Student: Which surface of the target does this nanobody cover?

Tutor: A patch of helices and neighboring strands on ferrous iron transport protein A from Bacillota, where hydrophobic side chains lie among acidic ones. The structures and outcomes here are computed rather than measured, so every effect on binding is a prediction.

Student: Here is the target: MEGTLKKGFFSRLKGSTKKKSSIDNLSKGKINKDYRITEIKSHDEELDNFLFSLGCYEGEMITLISILGGNYIINIKDARYSIDKDLASAIKIEGK

And the starting nanobody: QVQLQESGGGLVQPGGSLRLSCAASGFTFSKHWMYWVRQAPEKGLEWVSVILTKRGRTYYADSVKGRFTVSRDNAKNTLYLQMNSLKPEDAAQYYCAKRDGRSGDLEFDVRGQGTQVTVSS

How do we compare mutants?

Tutor: Each is made from the best design so far, the parent, and judged against it. Numbering runs sequentially along each chain, with no antibody scheme.

Student: Tell me whether S103G affects how the nanobody binds the target.

Tutor: It doesn't appear to: predicted binding is about the same. In CDR3, S103 only grazes the target's F52, S53 and Y57, and glycine does likewise. The hydroxyl seems to contribute little, and the parent stays.

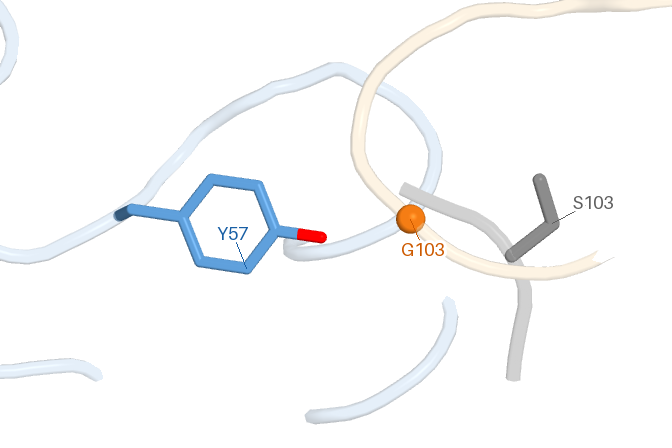
S103G near target Y57, with the old side chain gray, the new one orange and target residues blue. Each close-up shows one of several predicted models, with close polar atoms joined by dashes; the text counts only contacts that most of the models share.

Student: Up, down, or flat: binding after S103T?

Tutor: Flat, in the prediction. Threonine adds a methyl group and rests against the target's N49 and F52, but that extra contact brings no clear benefit. We keep S103.

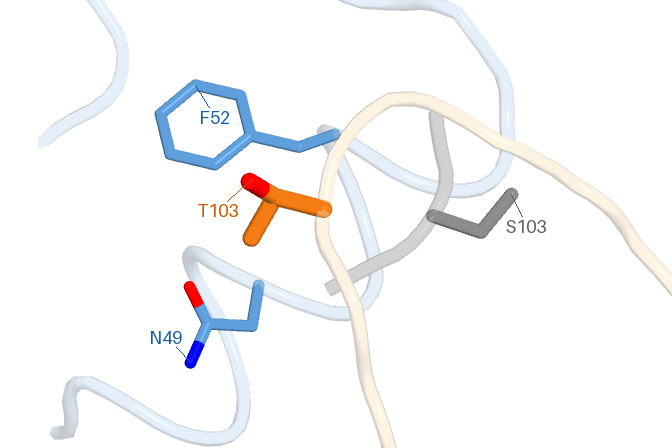
S103T beside target N49 and F52.

Student: After D105V, does binding go down?

Tutor: No, it is predicted to go up. The CDR3 aspartate just brushes target S53, and valine makes no lasting target contact, so contacts don't explain the gain. Removing a negative charge near a partly acidic surface may help. D105V joins the parent.

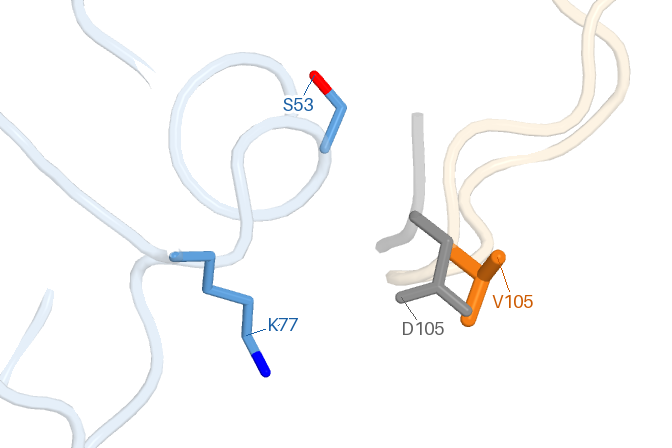
D105V with target S53 and K77.

Student: Quick check on W33F: gain, loss, or wash?

Tutor: A large predicted loss. W33, in CDR1, lies against the target's E46, N49 and F50 and hydrogen-bonds to E46. Phenylalanine touches the same residues but has no ring NH to donate that bond. The binder's Y35 and R99 gain hydrogen bonds to target S53, and its L106 meets target K77. However, its R57 loses a salt bridge to target D84, and its Y60 and D62 lose backbone bonds to target S82 and R80. The smaller ring seems to shift the whole fit.

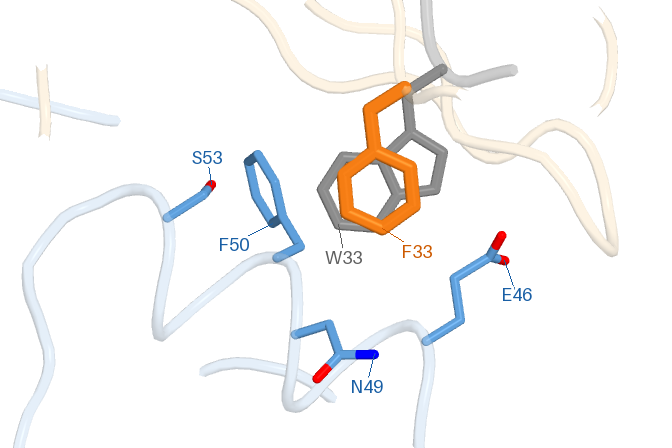
W33F among target E46, N49, F50 and S53.

Student: Does V50T affect binding?

Tutor: It seems to: predicted binding weakens sharply. V50, in CDR2, presses against the target's F50. Threonine is nearly the same shape but swaps a methyl for a hydroxyl, which is probably costly to bury against a phenyl ring. The mutant has no reliable modeled pose, so its contacts are unknown.

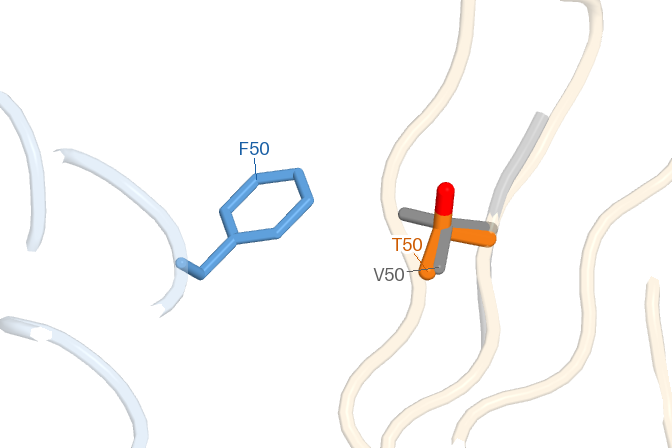
V50T next to target F50.

Student: Is binding up, down, or flat with Y59F?

Tutor: Down, as modeled. Y59, in CDR2, contacts the target's F50, I83, D84 and L87 and hydrogen-bonds to D84. Phenylalanine lacks that bond and settles against target L47, F50 and L87, while binder D62 loses its backbone bond to target R80. The hydroxyl may hold the ring in place at the polar edge of a hydrophobic patch.

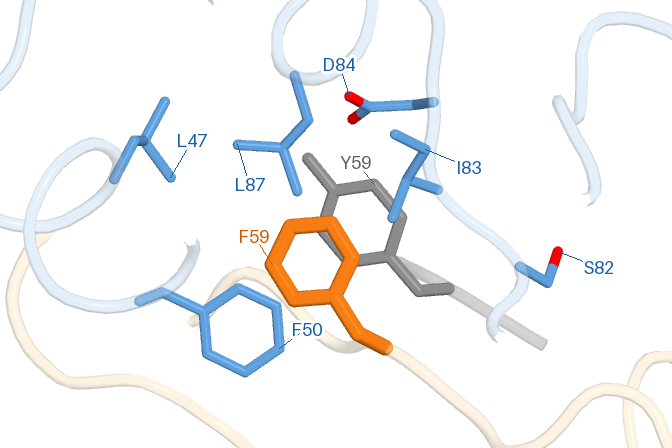
Y59F with target L47, F50, S82, I83, D84 and L87.

Student: Does the W33I mutation lower binding?

Tutor: Yes, predicted binding falls a long way. Isoleucine still touches target E46, but gives up the hydrogen bond and the contacts with N49 and F50. The binder's Y35 picks up target F50 and S53, while its L52 leaves F50 and its D62 and K65 lose contacts along the target's strand. A short, branched side chain apparently cannot span the surface that tryptophan's indole ring covers.

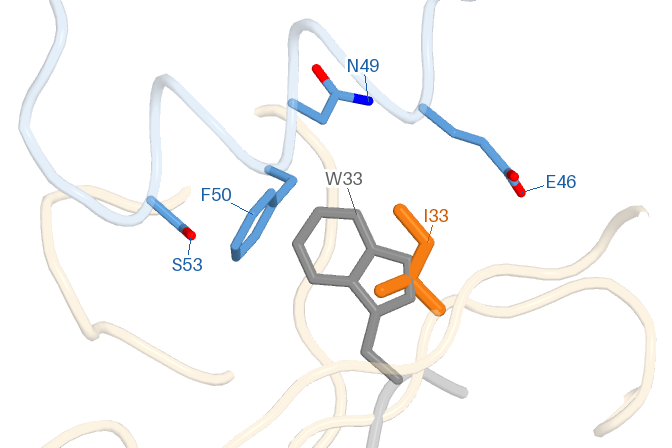
W33I beside target E46, N49, F50 and S53.

Student: And W33L: gain, loss, or wash?

Tutor: A predicted loss, though milder than with isoleucine. Leucine also touches only target E46, without the hydrogen bond. Binder Y35 gains contact with target F50 and a hydrogen bond to S53, but binder L52 comes off F50, and the strand pairing through binder Y60 and D62 is lost. The contacts don't clearly explain why leucine costs less. W33 stays.

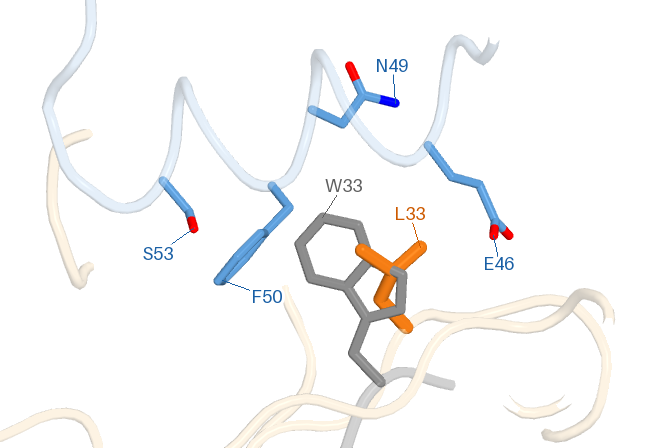
W33L beside target E46, N49, F50 and S53.

Student: Tell me whether L52H changes binding.

Tutor: It seems to: computed binding is far weaker. L52, in CDR2, nestles against the target's E46 and F50. The histidine mutant cannot be placed with confidence, so I can only infer that a rigid, polar ring is a poor substitute for leucine's nonpolar fit.

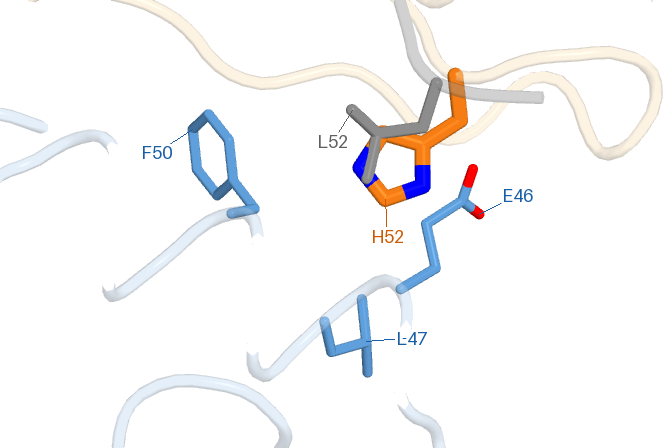
L52H laid onto the parent's pose, with target E46, L47 and F50.

Student: Up, down, or flat after T53V?

Tutor: Up, by prediction. T53, in CDR2, hydrogen-bonds to target E46 through both backbone and side chain. Valine keeps only the backbone bond, and no new contact accounts for the gain. A hydroxyl must shed water to bond at an interface, so perhaps this one doesn't repay that cost, while valine preserves the branched shape. The parent is now T53V+D105V.

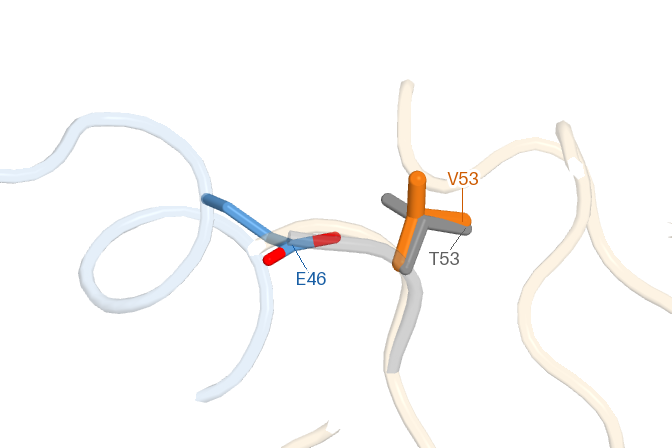
T53V next to target E46.

Student: Does binding drop with V53N?

Tutor: Yes, it is expected to drop steeply. V53 bonds to target E46 through its backbone, whereas the asparagine mutant has no dependable pose. Valine and threonine both branch at the beta carbon and asparagine doesn't, so that shape may help position the loop's backbone. We keep V53.

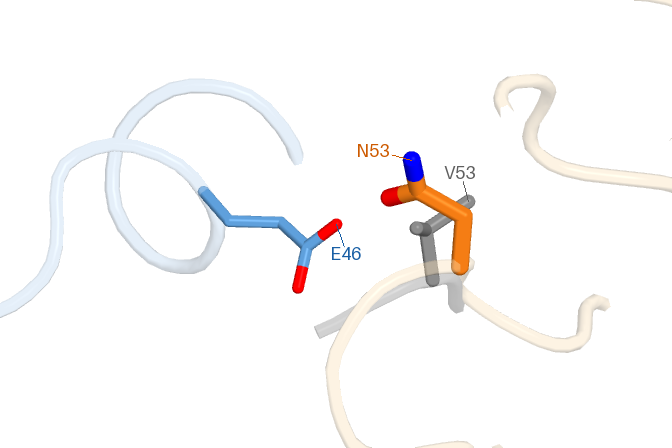
V53N next to target E46.

Student: Quick check on Y59F in this parent: gain, loss, or wash?

Tutor: A predicted loss, and here a large one. The ring again trades the target's I83 and D84 for L47, losing the D84 hydrogen bond, and binder D62 again lets go of the backbone of target R80. That supports a role for the hydroxyl, though the same contact changes can't explain the bigger penalty.

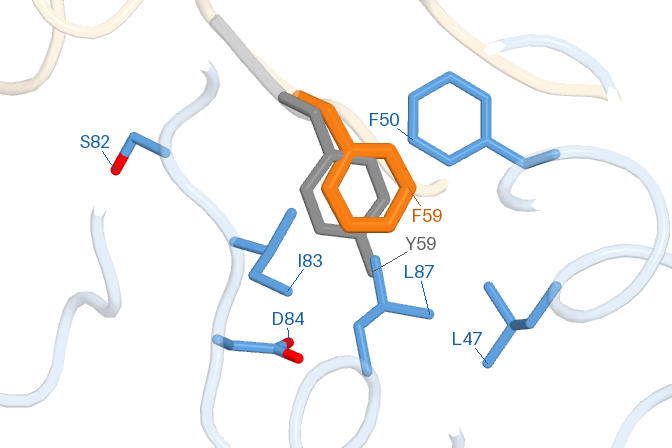
Y59F among target L47, F50, S82, I83, D84 and L87.

Student: Does Y59R make a difference to binding?

Tutor: It appears to: modeled binding weakens greatly. Arginine could in principle pair with target D84, but no trustworthy pose emerges. Tyrosine bonds to that acid while also covering the target's F50, I83 and L87, and a flexible, charged side chain probably cannot do both jobs.

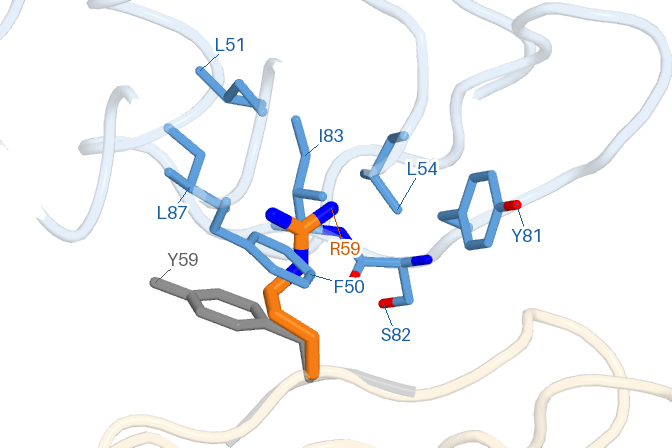
Y59R laid onto the parent's pose, with target F50, L51, L54, Y81, S82, I83 and L87.

Student: Binding after W33M: up, down, or flat?

Tutor: Down, in the prediction. Of tryptophan's partners on the target, E46, N49 and F50, methionine retains only N49. Binder Y35 gains target F50 and S53, and the framework's W47 reaches target L54. Meanwhile the binder's L52, K54 and R57 lose contacts with target F50, E46 and D84, respectively. The new contacts don't seem to make up for those lost.

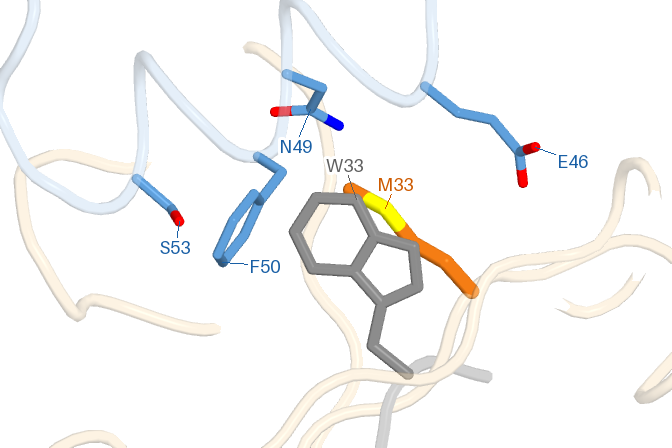
W33M with target E46, N49, F50 and S53.

Student: After the V50Y mutation, does binding go down?

Tutor: Yes, it is predicted to fall heavily. Valine sits against target F50, and with tyrosine there is no convincing pose to inspect. The much larger side chain probably crowds that ring. Together with V50T, this suggests a space suited to something both small and nonpolar.

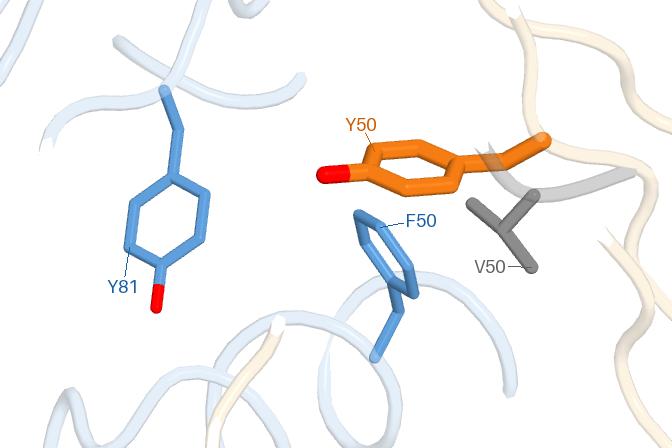
V50Y with target F50 and Y81.

Student: W33I with V53 in the parent: gain, loss, or wash?

Tutor: Again a large predicted loss. Isoleucine keeps only a contact with target E46, with no hydrogen bond. The binder's R99 and V105 now touch target S53 and G55, while its Y59 loses target I83. The surrounding changes differ from before, which suggests that the damage begins with the missing indole.

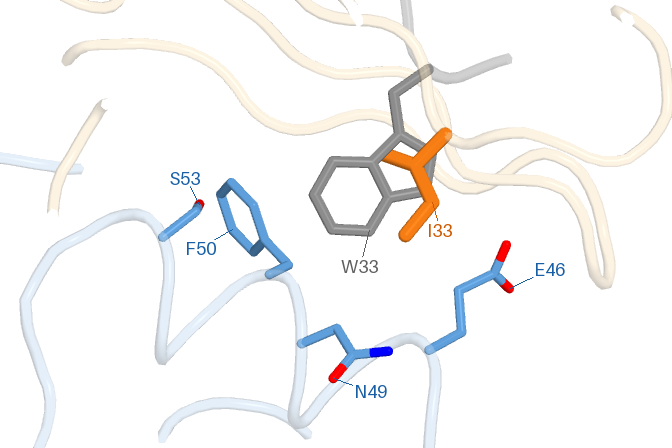
W33I among target E46, N49, F50 and S53.

Student: Tell me whether R99S affects binding.

Tutor: It seems to: predicted binding improves greatly. R99, in CDR3, only skims target S53, and serine has no persistent target contact. The new contacts lie elsewhere: binder V105 now rests on target S53 and forms a hydrogen bond with it, backbone to backbone, and binder K54 presses against target D44. Removing the bulky arginine may let CDR3 settle closer to the helix. R99S joins the parent.

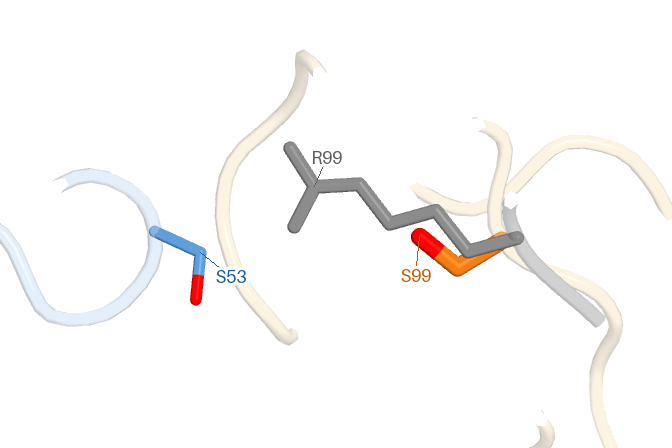
R99S near target S53.

Student: With S99 in place, is binding up, down, or flat after W33M?

Tutor: Far down, as modeled. This time methionine reaches target E46, N49 and F50, and binder Y35 adds contact with F50 and a hydrogen bond to target S53. The hydrogen bond to E46 is still missing. As with phenylalanine, touching the same residues apparently cannot replace the indole's shape and its NH. We keep W33.

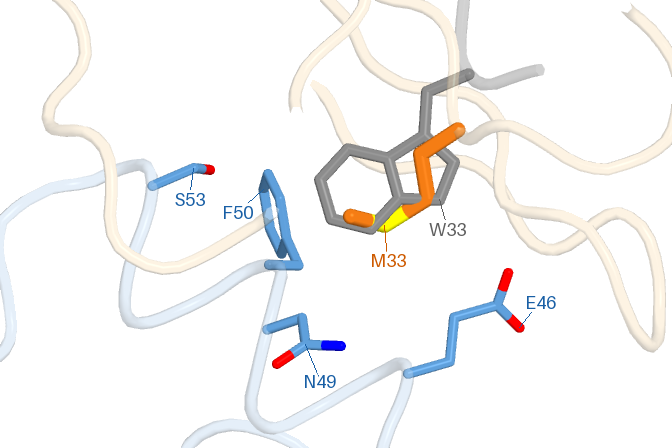
W33M beside target E46, N49, F50 and S53.

Student: Which design is best overall?

Tutor: T53V+R99S+D105V, which is predicted to bind far better than the start and has a confidently modeled interface. Its sequence is: QVQLQESGGGLVQPGGSLRLSCAASGFTFSKHWMYWVRQAPEKGLEWVSVILVKRGRTYYADSVKGRFTVSRDNAKNTLYLQMNSLKPEDAAQYYCAKSDGRSGVLEFDVRGQGTQVTVSS

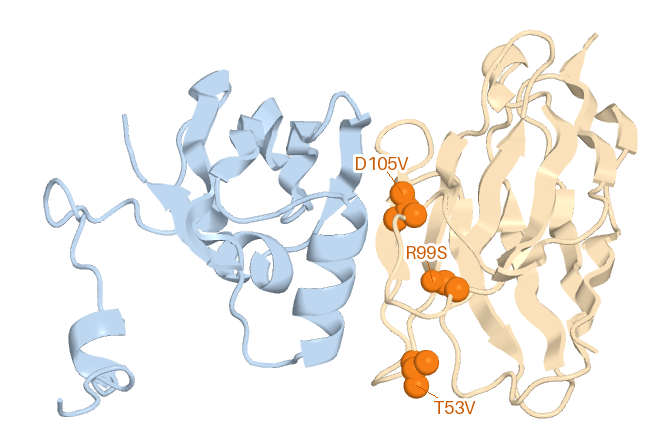
The whole final complex, with the target pale blue, the binder pale orange and the side chains changed by T53V+R99S+D105V as orange spheres.

Student: So what does this target want from a binder?

Tutor: The predictions favor a snug cover for target F50, made of the binder's W33, W47, V50, L52 and Y59. Positions 33 and 59 do best with rings that also hydrogen-bond to an acid: tryptophan to target E46, tyrosine to target D84. Positions 50 and 52 favor modest nonpolar side chains, and 53 a beta-branched one, with valine ahead of threonine.

Around that core, the best model pairs binder K54 with target D44 and binder R57 with target D84 and D86, while the backbone of binder Y60 and D62 bonds to the target's strand, though no mutant tests those positions directly. In CDR3, the predictions prefer a small serine at 99 and an uncharged valine at 105, and are indifferent among serine, glycine and threonine at 103. They argue against shrinking W33, removing the Y59 hydroxyl, or putting polar or oversized replacements against target F50.